# Fitting a nanobody to GDP-mannose pyrophosphatase

A phenylalanine sits on a helical stretch of GDP-mannose pyrophosphatase from Deferribacterales, with a methionine-bearing loop on one side and a glutamate-rich strand on the other. This is the site our nanobody is modeled against. All structures and binding outcomes here are computed predictions, not measurements.

The target sequence: MHRFWKSLHSKLRYQDHVLSVEHKTYSFSKINREMPFTVVNTSDWVVVIPETIEKKFVLVKQFRVGTTSVTLEFPGGAVSAGEEPKTAAVRELEEETGLIPGKLNYLGIINPNPAFMSNRCFAYSATGCRYDGNMNLDMFEDIEVEEYRQSQFDEMVKAGKITHSIVLAAYSLHLLNSA

The starting nanobody: QVQLVESGGGLVQPGGSLRLSCAASGFNLFSESILAVGWFRQAPGQGLEAVAAILARGGGTYYADSVKGRFTISRDNSKNTLYLQMNSLRAEDTAVYYCAAKRIGTYDSPGPDEYWGQGTLVTVSS

The predicted pose of the binder on its target:
């Protein structure tokens, strides 16, 4: 399949501080056709499934402008330019929860939407987490942290209360690595 | 009943010192259910400003740049009390000082995420 597709060129259509949109033209050699496709580029992401020493999952409340709603999520965020995903995972965990991981385990890559988004999300689990991190002014005022036993989190997933696709995908990787 | 009560405010001359206390009742201020505790202040005509905070479990601290080196946050777990030692006081430190605690939410405990005290007035004037 891949060997019949060739990237030829692209044209930038939109750009702001969050994303860019381009039209990428590909050739498909089986029928000698060239076709443009819309691609959205944004930064890579990380997501972290943190467990405290007491075996509690730690989630955060986030207001998401895309849905105009508050979602309950595992900590995460964008990977900065030049930053390694592992470093971003530890940084985002501390910034959003005040947690320092005892051990960080890589779970794999999630494609947010490979149909038209080029970015990746790197998923991690963090065990032995402690609230040993530094607190700053923004964290104290804006941080909303919740703890759940795994069985309680599972009930919330079953009840449809966890709707963020990256959270659900990361959790599936977590479960298969824990089994 | 959950309550935070500040004390130790008053009138002091520039360069002086005060020690604020925040006593909690109805809950343990430094328990596993509390993420952080801290001091905020509001000067006349100004918005609320964070002054200092401490993580309840790990003990990490934060200070606003305007108070670093002059103020010290501390706690006494046995007295369920948070303290703010204010040294080298300046006129711009004049404000109502509030104690606040941010709770860790749980599946079974959906109540308020933050508890606030009533405030204690600090006036720095010659």

Numbering runs sequentially along each chain, not by an antibody scheme. That phenylalanine is the target's Phe140, and the nanobody approaches the site with its framework and three binding loops, CDR1 to CDR3. Every mutation is in the nanobody, and each variant is built on the best design so far, the parent.

## Ile104Phe and Gly105Lys

What happens when CDR3 takes on Ile104Phe and Gly105Lys? Predicted affinity falls sharply. In the parent, Ile104 rests against the target's Tyr131, Glu146 and Glu147, while Gly105 forms backbone hydrogen bonds with the target's Val145 and Glu147. Larger side chains may crowd this close pairing, but the variant cannot be placed reliably enough to tell.

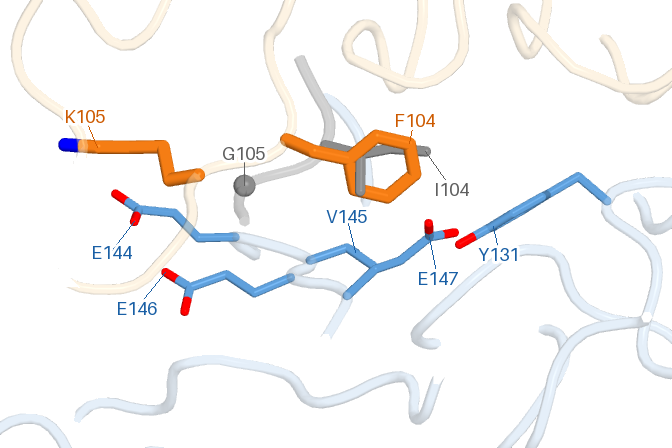
Ile104Phe and Gly105Lys beside target Tyr131 and Glu144 to Glu147, with old side chains gray, new ones orange and target residues blue. In every panel, a dashed line is a polar contact in that particular model; the text follows the consensus of the predictions, so the two can differ.

## Arg103Trp and Gly105Tyr

How do two aromatics, Arg103Trp and Gly105Tyr, fare? The calculation strongly disfavors them. The parent's Arg103 only grazes the target's Val145, so losing the strand-pairing glycine seems the likelier cause. With no dependable model of this complex, that remains an inference.

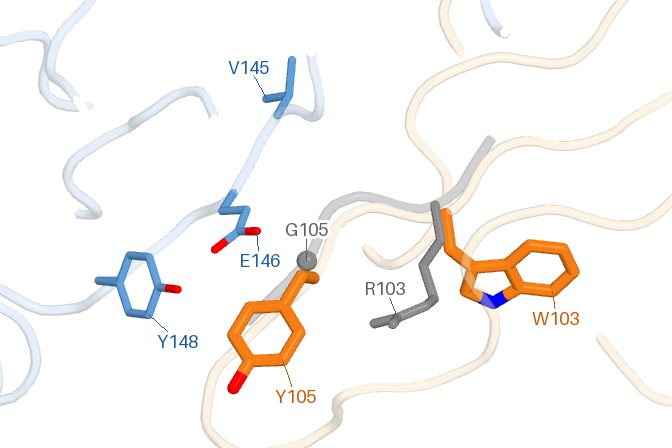
Arg103Trp and Gly105Tyr near target Val145, Glu146 and Tyr148.

## Leu35Asp and Gly60Asp

What does negative charge from Leu35Asp and Gly60Asp do? The variant is predicted to bind far worse, and it finds no convincing position on the target. The parent's Leu35 nestles against target Tyr131 and Val145, whereas its Gly60 hardly reaches target Gly133. Aspartate is probably a poor match for that hydrophobic patch, and an acidic site may repel both new charges.

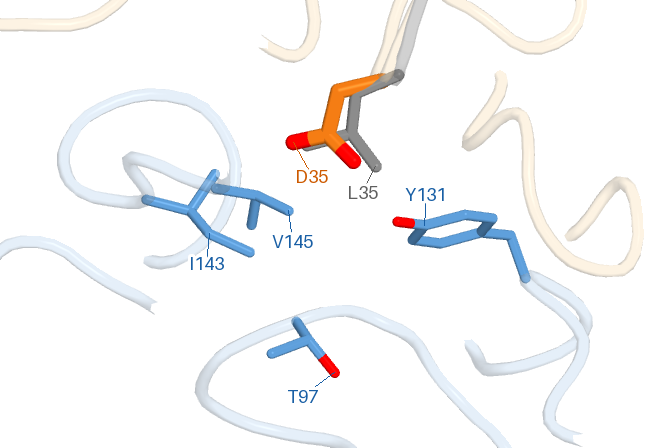
Leu35Asp, with the variant laid onto the parent's pose, among target Thr97, Tyr131, Ile143 and Val145.

## Gly105Pro and Tyr107Glu

Do Gly105Pro and Tyr107Glu suit CDR3? They are predicted to be severely damaging, leaving no trustworthy binding geometry. Proline lacks the backbone NH that glycine can offer the target's strand. Glutamate replaces a ring that lies against target Tyr148, Gln152 and Met156. Either loss could matter, and the starting design remains the parent.

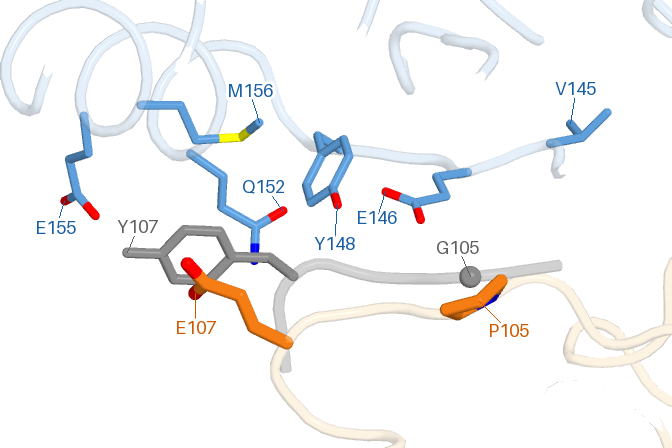
Gly105Pro and Tyr107Glu with target Val145, Glu146, Tyr148, Gln152 and Met156.

## Leu55Trp

What comes of Leu55Trp in CDR2? Predicted affinity rises. Leucine leans only on the target's Met135. Tryptophan keeps that contact, extends to target Gly98, Tyr131, Asp132 and Met139, and hydrogen-bonds to the backbone of target Gly133.

The indole appears well suited to this loop, offering a broad face for packing and an NH for a backbone carbonyl. This variant becomes the parent.

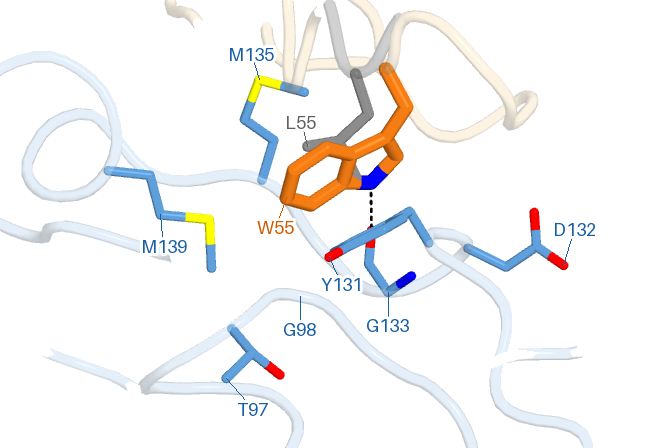
Leu55Trp among target Gly98, Tyr131, Asp132, Gly133, Met135 and Met139.

## Trp55Leu and Gly105Ile

What if the reversal Trp55Leu accompanies Gly105Ile? The pair is predicted to weaken binding greatly. Leucine reaches just Gly133 and Met135 of the target, giving up the indole's hydrogen bond and wider coverage. The nanobody's Arg57 also loses a salt bridge to target Glu54.

The new Ile105 preserves the backbone pairing and touches target Glu146, so broken strand bonds cannot explain this result. The parent keeps Trp55.

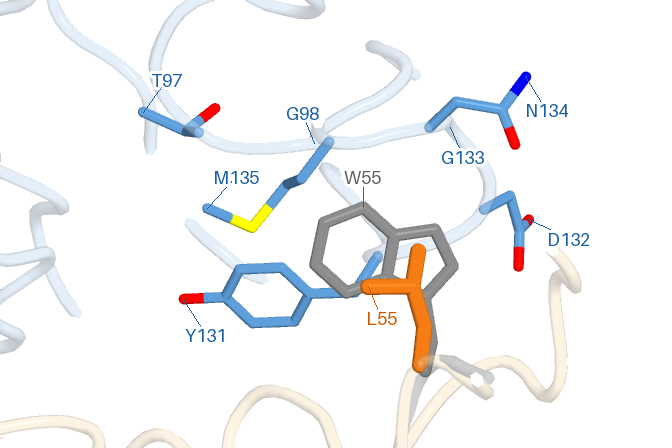
Trp55Leu beside target Gly98 and the loop from Tyr131 to Met135.

## Gly58Met

Is there a place for Gly58Met in CDR2? The calculation disfavors it. Glycine skims the target's Tyr131 and Asp132, but methionine finds no lasting partner. The nanobody shifts, making some new contacts while its Ala36 leaves target Phe140 and its Ala53 leaves target Met135. Glycine may matter here for the loop shape it permits.

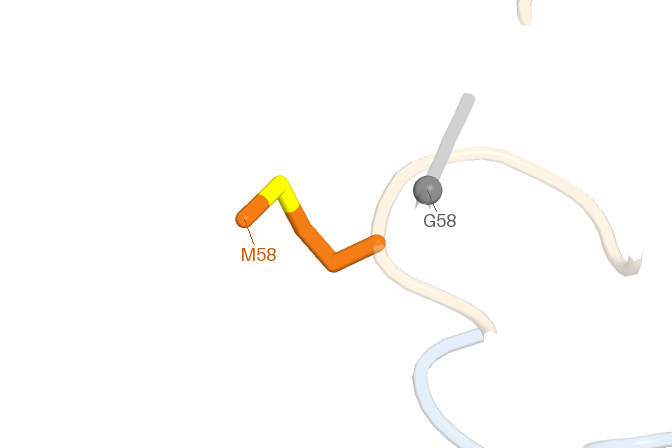
Gly58Met, with the parent laid onto the new pose and no target residue close enough to draw.

## Gly105Thr and Tyr107Ile

How does CDR3 respond to the branched side chains of Gly105Thr and Tyr107Ile? This variant is predicted to bind worse. Threonine only brushes the target's strand, without glycine's backbone bonds. Isoleucine makes a backbone hydrogen bond to target Tyr148 and meets target Lys161, but the tyrosine's packing is gone. A new contact between nanobody Thr106 and target Tyr148 apparently does not compensate.

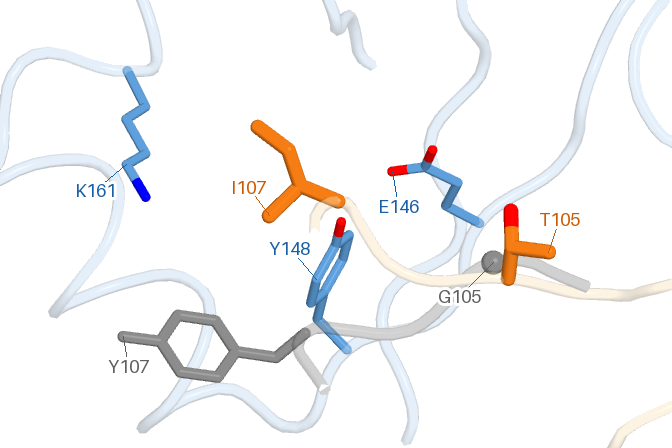
Gly105Thr and Tyr107Ile near target Glu146, Tyr148 and Lys161, with the parent laid onto the new pose.

## Ala101Lys and Tyr107Ile

And if Tyr107Ile comes with Ala101Lys? Predicted affinity falls. Neither residue at position 101 makes steady contact with the target. Isoleucine still touches target Tyr148 and Gln152 but no longer reaches Met156. Its shorter reach is a plausible cause, although lysine could also disturb the loop indirectly.

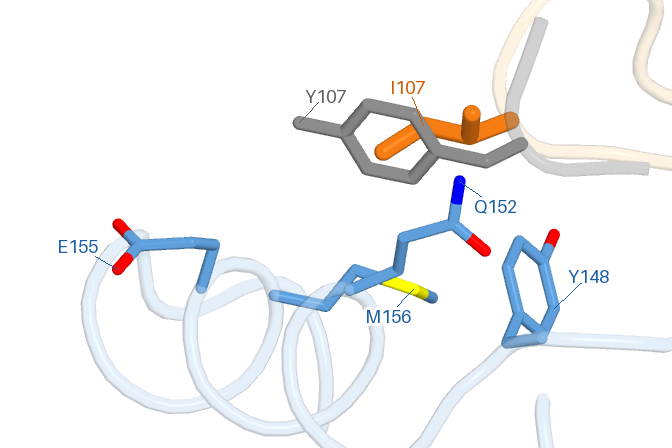
Tyr107Ile facing target Tyr148, Gln152, Glu155 and Met156.

## Ala100Arg and Glu114Asp

What follows from Ala100Arg and Glu114Asp, at opposite ends of CDR3? Together they are predicted to strengthen binding. Alanine scarcely reaches the target's Phe140, whereas arginine settles against it. Glutamate lightly touches target Phe140 and Glu141, and the shorter aspartate has no persistent contact.

Arginine's long chain and flat, charged tip can suit an aromatic ring, and drawing an acid back from Glu141 may ease repulsion. The two effects cannot be separated, and both mutations pass into the new parent.

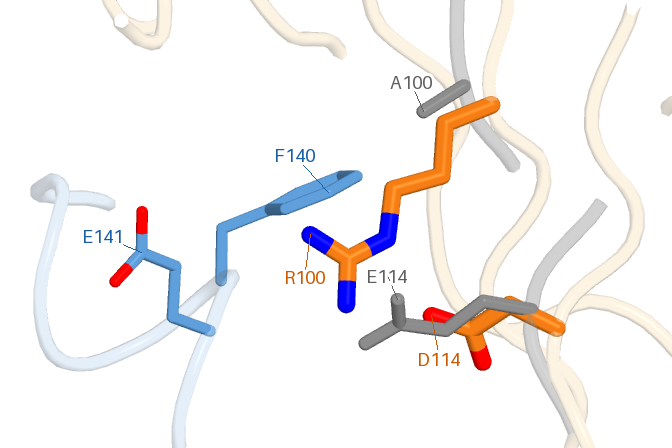
Ala100Arg and Glu114Asp beside target Phe140 and Glu141.

## Gly59Ala

Does the extra methyl group of Gly59Ala matter? It is predicted to be tolerated, with affinity about unchanged. Both residues hydrogen-bond to the target's Asp132 through the backbone, which needs no particular side chain. Nanobody Glu32 loses its salt bridge to target Lys56, and nanobody Leu35 its contact with target Val145, at no evident net cost. The mutation is not carried forward.

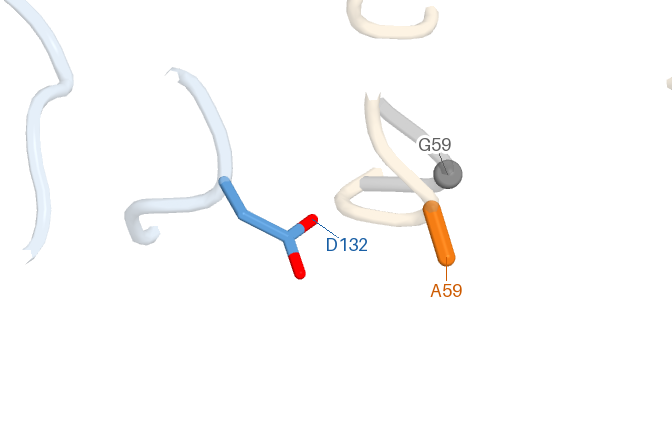
Gly59Ala next to target Asp132.

## Tyr107Pro

What does Tyr107Pro do on its own? It is predicted to be damaging. Tyrosine spans the target's Tyr148, Gln152, Glu155 and Met156, while proline covers only the first two. The nanobody's Lys102 also loses its hydrogen bond to the backbone of target Phe140. Reduced coverage of the helix probably contributes, as may proline's rigidity.

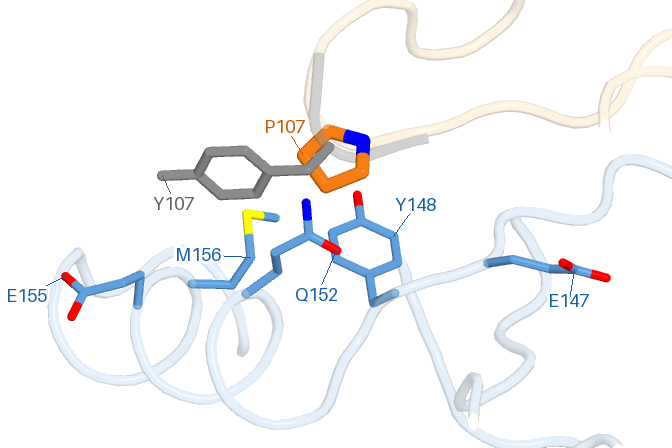
Tyr107Pro with target Glu147, Tyr148, Gln152, Glu155 and Met156.

## Arg100Tyr and Tyr107Leu

How do Arg100Tyr and Tyr107Leu compare with the parent? They are disfavored by the calculation. The new tyrosine does not take over arginine's contact with target Phe140, and leucine meets target Glu144 instead of the patch around Tyr148. The nanobody's Phe40 and Ala53 also part from Phe140, though its Leu35 and Trp55 move in. Adding an aromatic residue evidently does not guarantee ring stacking.

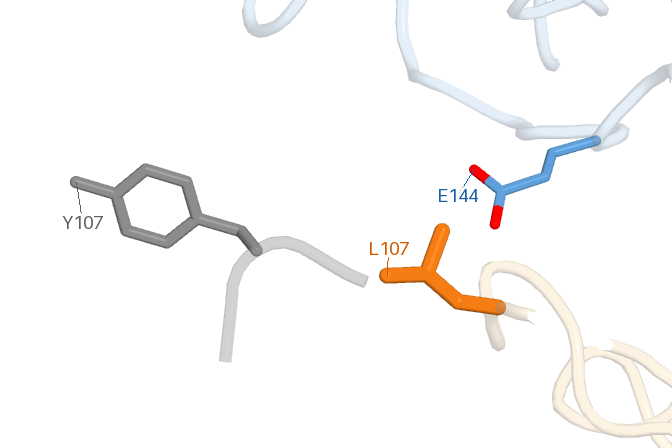
Tyr107Leu near target Glu144, with the parent laid onto the new pose.

## Lys102Ile and Gly105Lys

What if a lysine moves along CDR3, through Lys102Ile and Gly105Lys? Binding is predicted to weaken. Isoleucine still contacts target Phe140, but its side chain cannot supply lysine's hydrogen bond. The new Lys105 touches target Glu146, lacks the backbone pairing and sits near the positive charge of target Lys61. Lost hydrogen bonds and repulsion could both contribute.

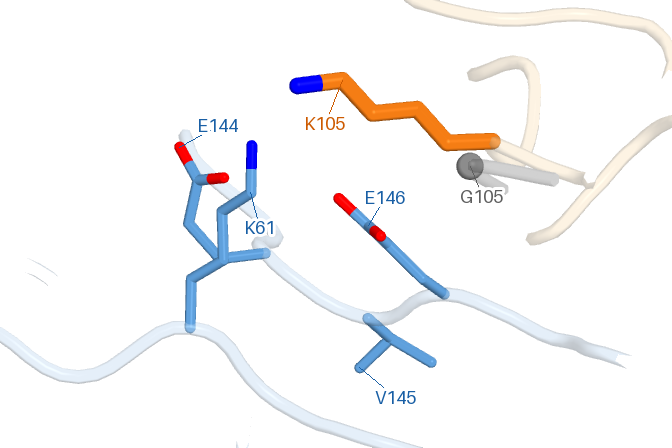
Gly105Lys among target Lys61, Glu144, Val145 and Glu146.

## Gly58Ala and Thr106Val

Where do two small changes, Gly58Ala and Thr106Val, lead? Predicted affinity falls. Valine, like threonine, makes only glancing contact with the target. Alanine presses against target Asp132, but the nanobody's Gly59 loses its hydrogen bond to that residue, and its Gly111 loses one to target Glu146. This fits a role for Gly58 in shaping CDR2, though valine may share responsibility.

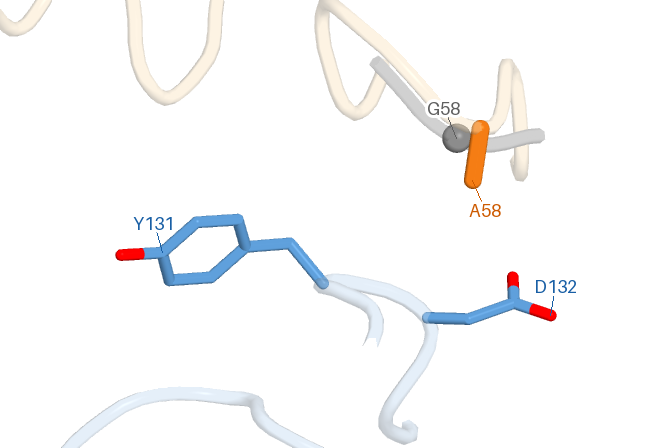
Gly58Ala beside target Tyr131 and Asp132.

## Leu55Trp, Ala100Arg and Glu114Asp together

The best design carries these three mutations and is predicted to bind far better than the starting nanobody. Confidence in its modeled interface is moderate.

Its sequence: QVQLVESGGGLVQPGGSLRLSCAASGFNLFSESILAVGWFRQAPGQGLEAVAAIWARGGGTYYADSVKGRFTISRDNSKNTLYLQMNSLRAEDTAVYYCRAKRIGTYDSPGPDDYWGQGTLVTVSS

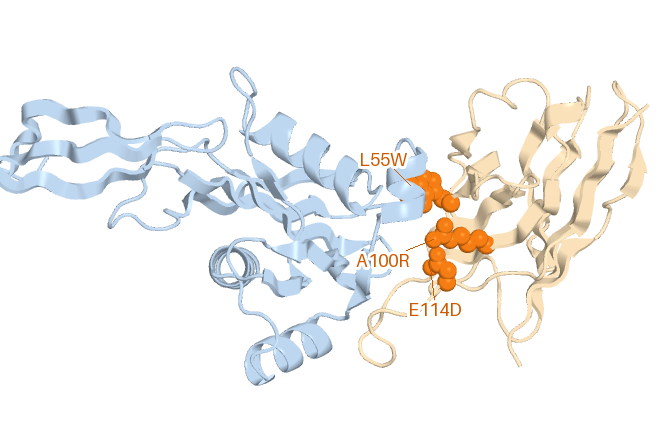
The whole final complex, with the target pale blue, the nanobody pale orange and the side chains from Leu55Trp, Ala100Arg and Glu114Asp as orange spheres.

## What this target wants from a binder

The predictions favor large aromatics at two nanobody positions: Trp55 across the target loop around Met135, and Tyr107 against target Tyr148 and the adjoining helix. Around target Phe140, they favor the long, basic side chains of nanobody Arg100 and Lys102, although neither is tested alone and Arg100 arrives with Asp114.

Along the target's Val145 to Glu147 strand, the favored nanobody pairs its backbone through Gly105, with hydrophobic Leu35 and Ile104 nearby. Every variant replacing Gly105 is predicted to bind worse, though each carries a second mutation. In CDR2, the calculations prefer glycine at position 58 and accept alanine at 59.

They argue against smaller side chains at 55 or 107, added bulk at 58 or 105, and acids placed together at 35 and 60, facing an already acidic site.